The target is a PH domain-containing protein from Tissierellia bacterium.

Target sequence: MAKFIRDFKGNFNEVIEFSKNVILDSSMSSSLEDEVFYNVNNVKIGVMVFERYSITGGNRLSLTLTVVGFEDEIEITAITSGGSQGIFFKINTIGEEEFLTEYAKKLVKYIEN

Starting minibinder sequence: MSSRFSARFLRAMIALFPAVSSPRIRQALVQTVSARAEDYELTPEERALVEEFERLVRAARRS

All structures and outcomes here are computed predictions, and none has been checked by experiment.

## Round 1: R8A + A28S

With R8A + A28S, computed binding goes down from the starting design. In the binder's first helix, Arg8 lies against target Val43 and Phe70 and forms a salt bridge with Glu73, whereas alanine only grazes Val43. In the second helix, Ser28 keeps alanine's contact with target Thr64 and adds a hydrogen bond to it. Either mutation could be responsible, and both are dropped.

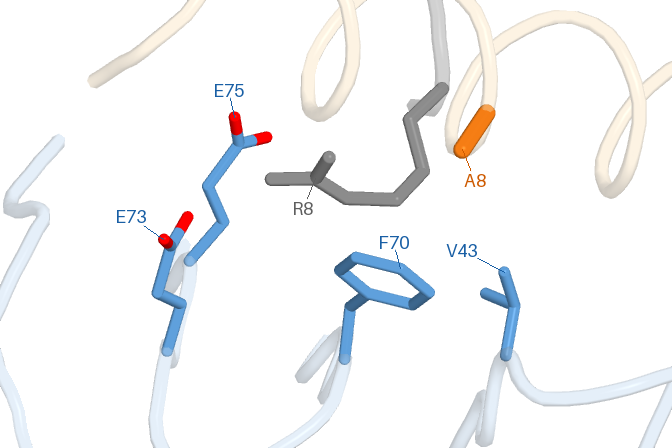
R8A beside target Val43, Phe70, Glu73 and Glu75, with the old side chain gray, the new one orange and target residues blue. The close-ups each come from a single predicted structure, whose polar contacts are dashed; the text counts only contacts that most of the models share.

## Round 2: L29N + D39N

L29N + D39N scores far below the running best, still the starting design. Both sites are in the binder's second helix, where Leu29 brushes target Val47, and Asp39 pairs with target Lys3 and rests on Ile5. The variant cannot be placed reliably on the target. Asparagine is a poor helix former, so introducing it twice may unsettle the helix, though that is conjecture.

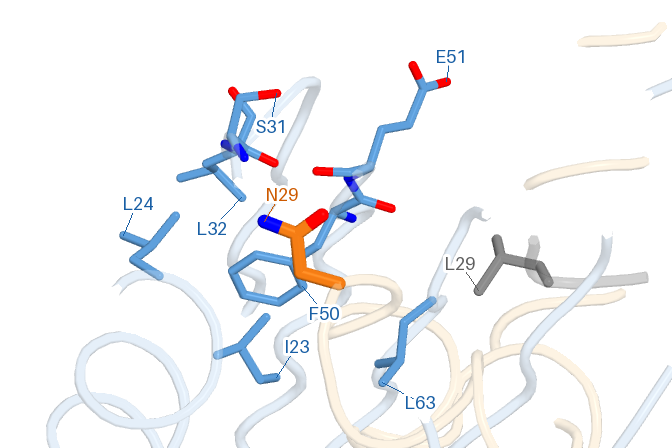
L29N, with the variant overlaid on the earlier design's pose, near target Ile23, Leu24, Ser31, Leu32, Phe50, Glu51 and Leu63.

## Round 3: R24K + R36H

R24K + R36H lowers computed binding. Binder Lys24 preserves arginine's salt bridges to target Glu33 and Glu51 and its contact with Val49. Further along the second helix, Arg36 touches target Ile5, pairs with Asp7, and hydrogen-bonds to Thr77 and the Ile76 backbone. Histidine replaces all this with a hydrogen bond to Glu75, making it the likelier cause, although the pair leaves that unproven.

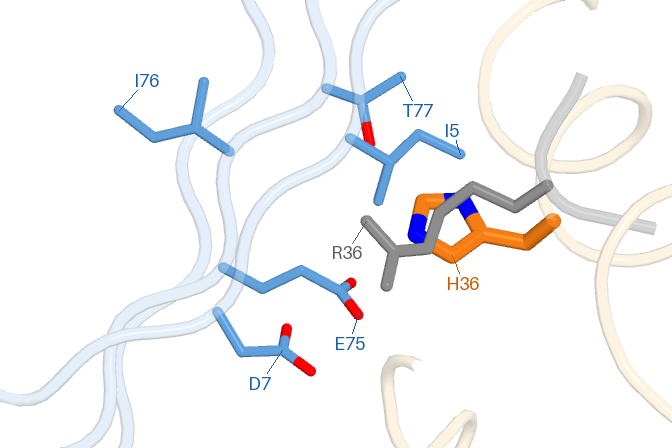
R36H among target Ile5, Asp7, Glu75, Ile76 and Thr77.

## Round 4: V20T + S21D

V20T + S21D scores above the running best and takes its place. Both residues sit in the loop between the binder's first two helices, and neither holds a stable contact with the target before or after. Nearby, binder Leu16 gains contact with target Val36, and Arg24 with Asp34, though Arg24 loses its salt bridge to Glu51. A more polar loop may position the helices better, an indirect effect at most.

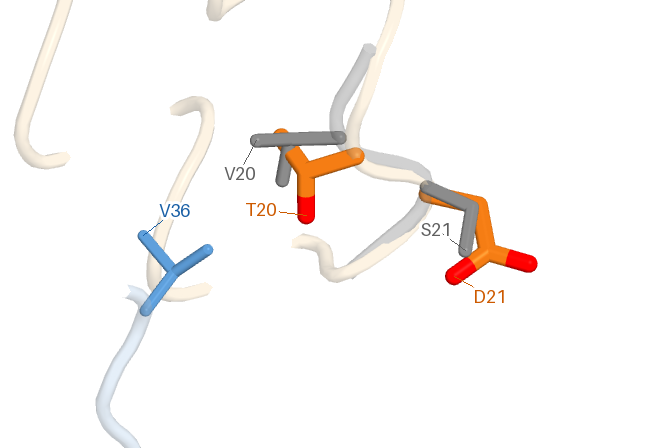
V20T and S21D with target Val36.

## Round 5: A12E + A35Q

Computed binding falls steeply with A12E + A35Q, and no dependable pose emerges. Binder Ala12 normally sits on target Ile45, while Ala35 rests on Ile79 and hydrogen-bonds through its backbone to Lys3. Longer, polar side chains probably fit poorly at these close contacts with hydrophobic residues.

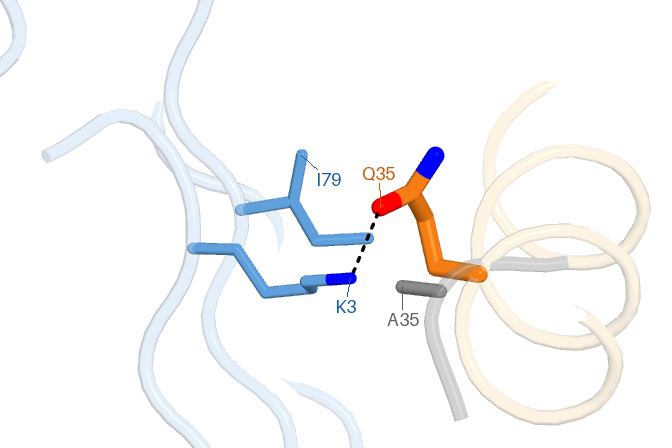
A35Q beside target Lys3 and Ile79.

## Round 6: A35V + R36K

The variant A35V + R36K scores below the running best. Binder Val35 touches target Met1, Lys3 and Ile79, but the backbone hydrogen bond to Lys3 disappears. Lys36 pairs with target Glu75 and gives up arginine's contacts with Ile5, Asp7, Ile76 and Thr77. Lysine keeps the charge but lacks arginine's broad hydrogen-bonding head, so there is a plausible cost at either position.

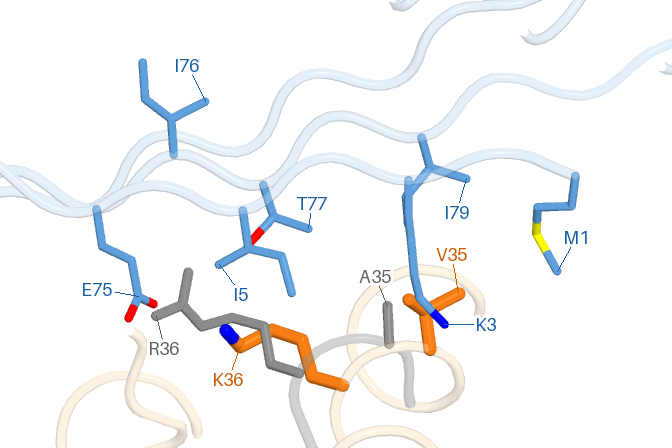
R36K and A35V among target Met1, Lys3, Ile5, Glu75, Ile76, Thr77 and Ile79.

## Round 7: A12L + A19G

A12L + A19G brings computed binding down. In the binder's first helix, Leu12 extends alanine's contact with target Ile45 to Val40 and Val43, while Gly19 loses alanine's contact with Tyr38. The wider hydrophobic contact yields no net benefit. Leucine may crowd the site, or glycine may loosen the end of the helix.

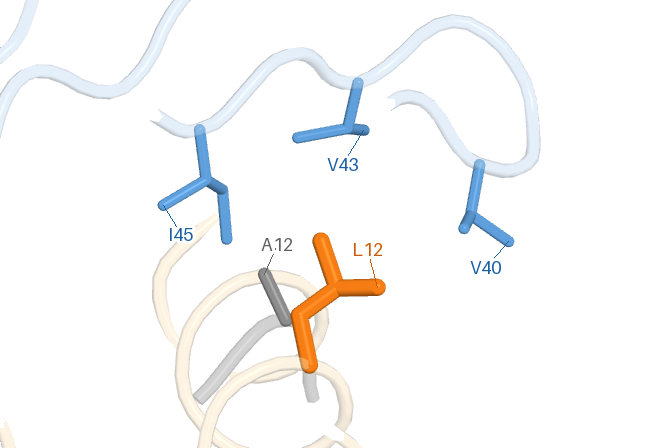
A12L with target Val40, Val43 and Ile45.

## Round 8: I25Y

I25Y scores far below the running best. Early in the binder's second helix, Ile25 nestles against target Asp34, Glu35, Val36 and Val47. Tyrosine keeps these neighbors and adds hydrogen bonds to Asp34 and the Glu35 backbone. However, binder Ala12, Leu16 and Ala19 lose their respective contacts with target Ile45, Val36 and Tyr38. The ring seems too large, shifting the first helix at a cost the hydrogen bonds cannot repay.

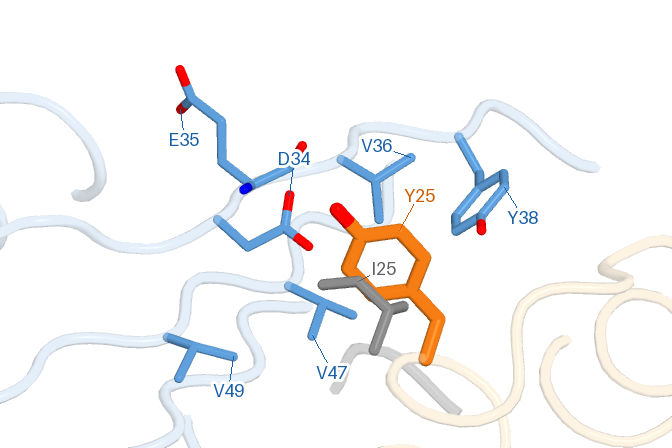
I25Y among target Asp34, Glu35, Val36, Tyr38, Val47 and Val49.

## Round 9: R8E + L29E

R8E + L29E leaves computed binding about level, and is not kept. Binder Glu8 loses arginine's contacts with target Phe70 and Glu73 and only skims Val43, while Glu29 loses leucine's light touch on Val47. Binder Arg24 and Arg36 gain salt bridges to target Glu51 and Glu75, which may compensate. Neither Arg8 nor Leu29 looks essential, so their loss alone may not explain rounds 1 and 2.

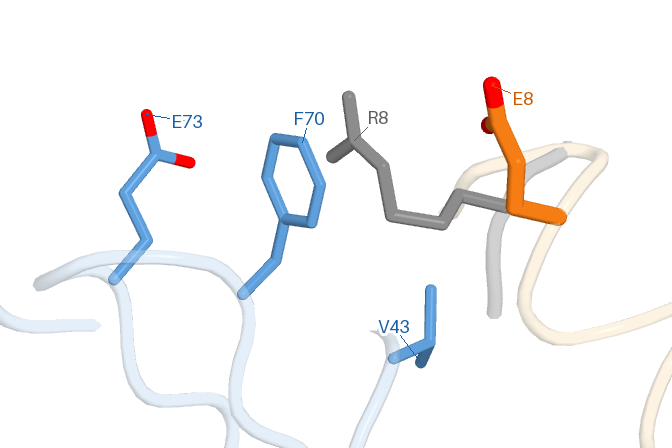
R8E beside target Val43, Phe70 and Glu73.

## Round 10: A15E + D39G

A15E + D39G scores about the same as the running best, which stays. Binder position 15 lies at the fringe of target Tyr38 and Val40 as either alanine or glutamate. Gly39 gives up the salt bridge to target Lys3, while binder Arg24 regains one to Glu51. The Asp39 bridge appears dispensable here, leaving round 2 without a clear explanation from contacts.

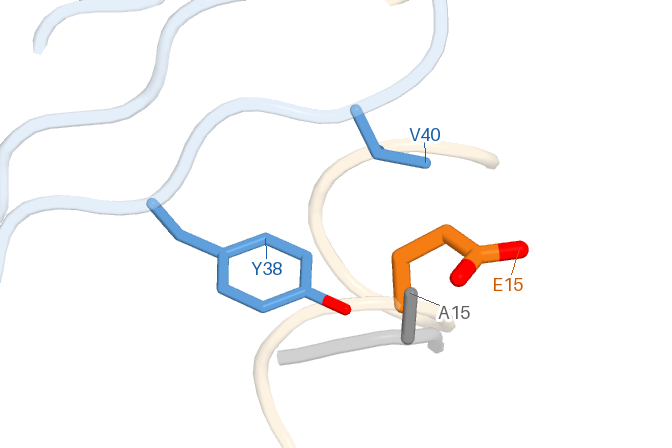
A15E near target Tyr38 and Val40.

## Round 11: F9W

Computed binding barely moves with F9W, and the mutation is set aside. In the binder's first helix, tryptophan rests on target Val68 and Glu75 just as phenylalanine does. Binder Arg24 trades target Glu33 for Glu51 as its salt-bridge partner, and Arg36 loses its hydrogen bond to the Ile76 backbone. The larger ring fits but finds no new partners in this design.

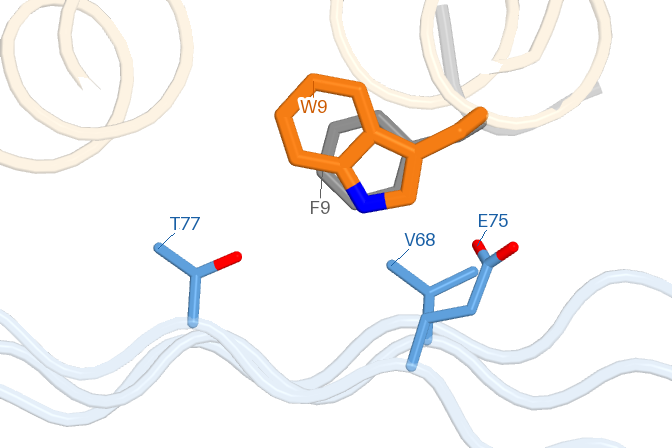
F9W with target Val68, Glu75 and Thr77.

## Round 12: M13F + S34R

M13F + S34R scores level with the running best and is not carried forward. Binder Phe13 widens methionine's contact with target Thr66 to include Ile45 and Val68, and Phe9 reaches Val43, Gly69 and Phe70. Position 34 makes no lasting contact as serine or arginine. Binder Arg24 loses its salt bridge to target Glu33, which may offset the added packing.

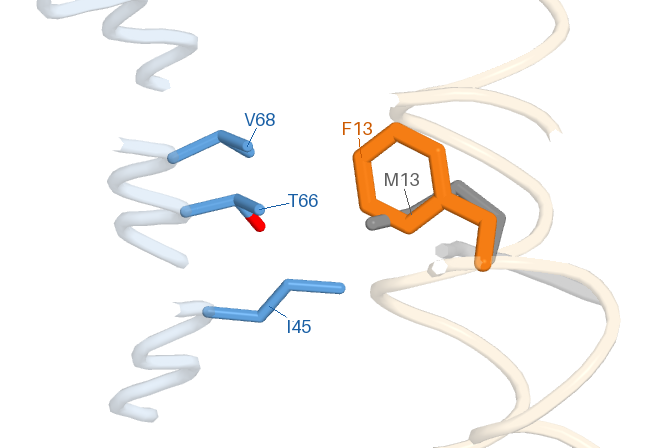
M13F among target Ile45, Thr66 and Val68.

## Round 13: F5N

With F5N, computed binding goes up sharply, making this the running best. Binder Phe5, in the loop before the first helix, has no consistent target contact, and asparagine only brushes target Glu75. Elsewhere, binder Arg8, Phe9 and Asp39 gain packing on target Glu73, Thr66 and Ile5, respectively. These modest changes hardly explain so large a gain. Replacing an unengaged hydrophobic ring with a residue suited to capping helices may steady the first helix.

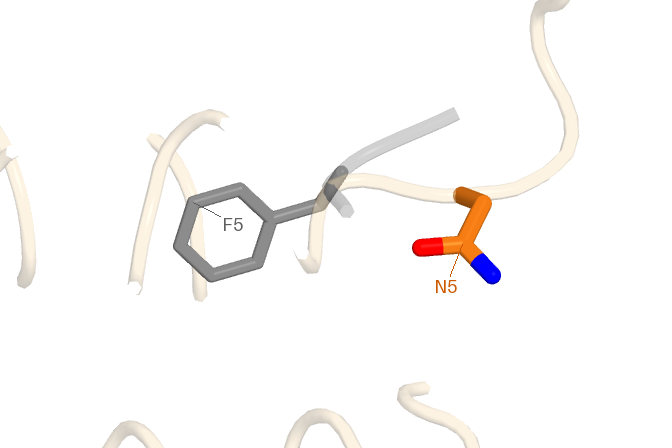
F5N, with no target residue close enough to be drawn.

## Round 14: F9Y + A28I

F9Y + A28I scores below the running best. Binder Phe9 spans target Thr66, Val68, Glu75 and Thr77, but tyrosine retains only Val68. Ile28 adds target Val47 to alanine's contact with Thr64, while binder Ala12 slides from Ile45 toward Val40 and Val43. Either the new hydroxyl or the extra bulk at position 28 could be disturbing the fit.

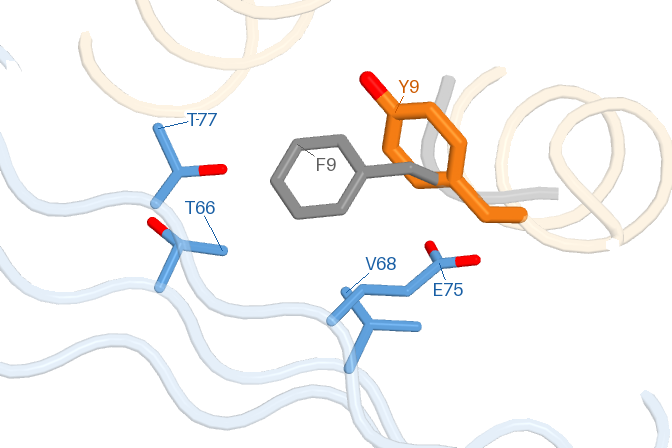
F9Y with target Thr66, Val68, Glu75 and Thr77.

## Round 15: A19V

A19V makes little difference to computed binding, so alanine stays. At the end of the binder's first helix, both side chains lean on target Tyr38, and other contacts are unchanged. The site apparently has room for valine without rewarding it.

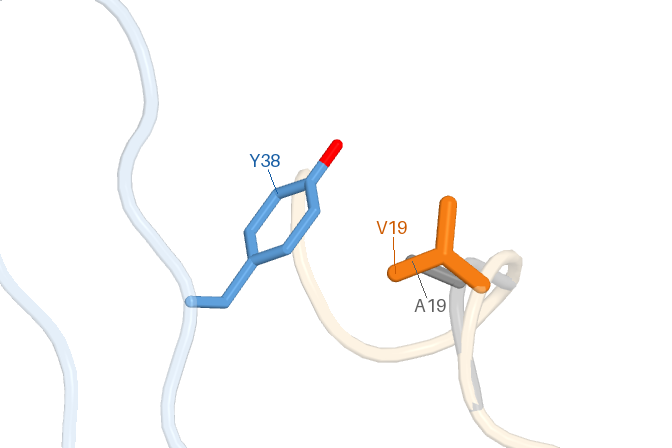
A19V against target Tyr38.

## Round 16: R36H

R36H, now on its own, scores far below the running best. Binder His36 touches target Ile5 and hydrogen-bonds to Glu75, but loses arginine's links to Asp7, Thr77 and the Ile76 backbone. Neighboring Ala35 also loses its backbone hydrogen bond to target Lys3. Shorter and mostly uncharged, histidine seems unable to serve this polar patch, supporting the reading of round 3.

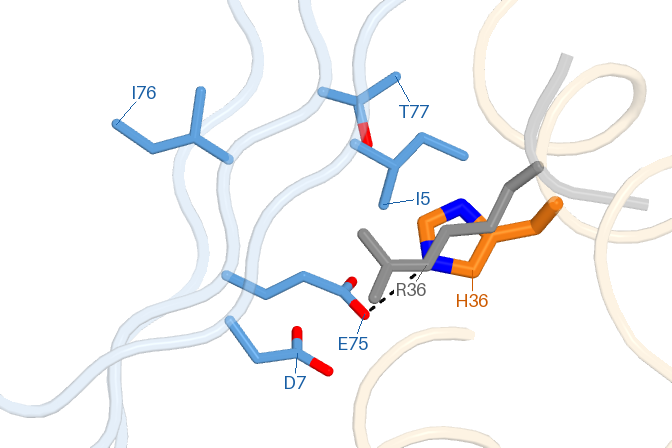
R36H among target Ile5, Asp7, Glu75, Ile76 and Thr77.

## Round 17: F9W + Q31L

Computed binding goes up with F9W + Q31L, and both mutations enter the running best. Binder Trp9 leaves target Thr66 and Thr77, keeps Val68 and Glu75, and spreads over Val43, Gly69, Phe70 and Glu73. Binder Arg4 takes over the Glu73 salt bridge from Arg8. In the second helix, Leu31 meets target Met1, whereas glutamine lies on Ile79. Since F9W alone was neutral in round 11, the gain may come from Leu31, from the combination, or from tryptophan fitting differently alongside Asn5.

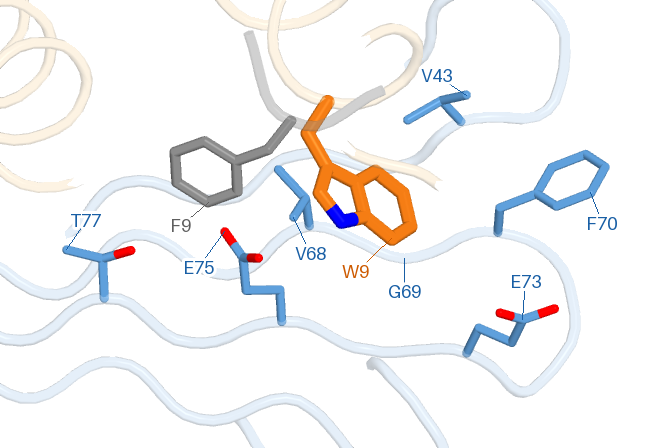
F9W among target Val43, Val68, Gly69, Phe70, Glu73, Glu75 and Thr77.

## Round 18: A35Y + D39G

A35Y + D39G scores below the running best. Binder Tyr35 covers target Lys3, Phe4, Ile5, Thr77 and Ile79 but forfeits the backbone hydrogen bond to Lys3. Gly39 drops aspartate's contacts with Lys3 and Ile5. Because D39G was tolerated in round 10, suspicion falls on tyrosine, whose bulk may keep the helix from approaching the target strand closely.

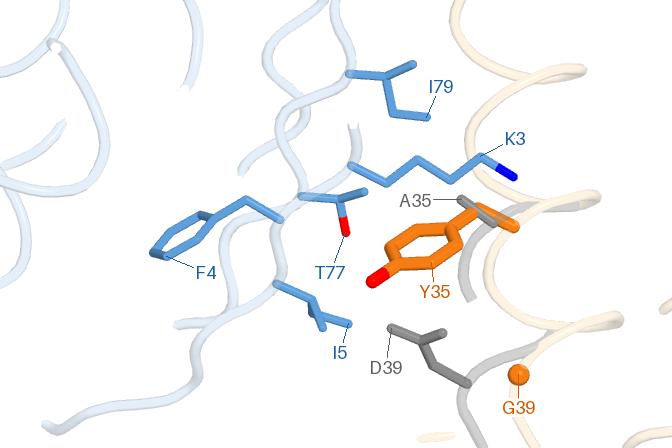
A35Y and D39G with target Lys3, Phe4, Ile5, Thr77 and Ile79.

## Round 19: A15Q + L31A

A15Q + L31A sends computed binding far down. Binder Gln15 touches target Tyr38 in place of Val40, and Ala31 loses leucine's contact with Met1, only grazing Ile79. Binder Trp9 also slips off target Val43, Gly69 and Phe70. The earlier tolerance of glutamate at position 15 points toward the loss of Leu31, though neither mutation is isolated.

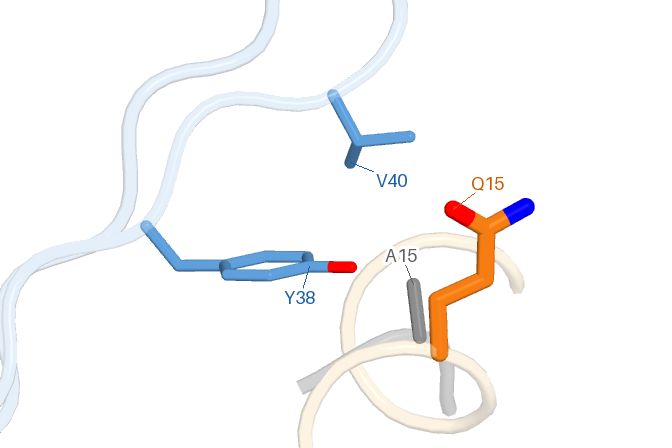
A15Q beside target Tyr38 and Val40.

## The overall best design

The round 17 design is the overall best, carrying F5N + F9W + V20T + S21D + Q31L. Its computed binding is far above that of the start, and its interface is predicted with confidence.

Final sequence: MSSRNSARWLRAMIALFPATDSPRIRQALVLTVSARAEDYELTPEERALVEEFERLVRAARRS

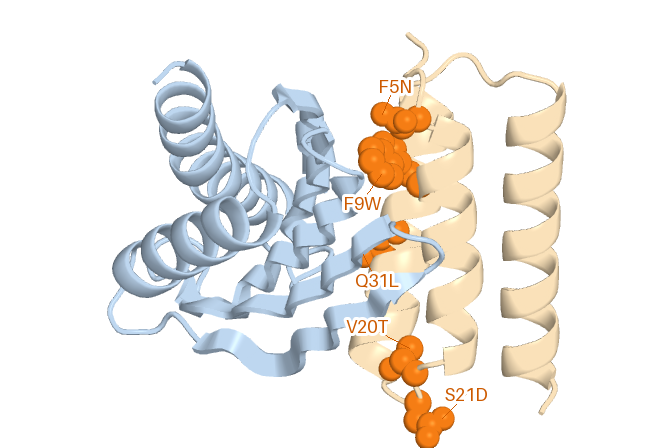
The whole final complex, with the target pale blue, the binder pale orange and side chains that differ from the start as orange spheres.

## What this target wants

The predictions favor two helices lying across the target's strands, with closely fitted hydrophobic side chains. On the binder's first helix, Trp9 covers the patch around target Val68 and Phe70, Ala12 sits on Val43 and Ile45, and Leu16 meets Val36, Tyr38 and Ile45. On the second, Ile25 fits against target Val36 and Val47, Thr32 hydrogen-bonds to Thr66, and Leu31 reaches Met1. Binder Leu16 and Thr32 were never varied, so their roles rest on contacts alone.

Among polar positions, the predictions favor arginine at binder position 36, which faces target Asp7 or, in the final design, Glu75. Binder Arg24 pairs with acidic target Glu33, while the salt bridges from Arg8 and Asp39 appear more expendable. Polar loop residues are also favored, most clearly Asn5, with Thr20 and Asp21 helping as a pair.

The changes to avoid are tyrosine at binder position 25, histidine at 36 and probably anything larger than alanine at 12, 28 or 35, although those alanines were only replaced alongside other mutations. Added contacts repeatedly fail to raise computed binding, so the predictions favor side chains that leave both helices seated over those that simply touch more of the target.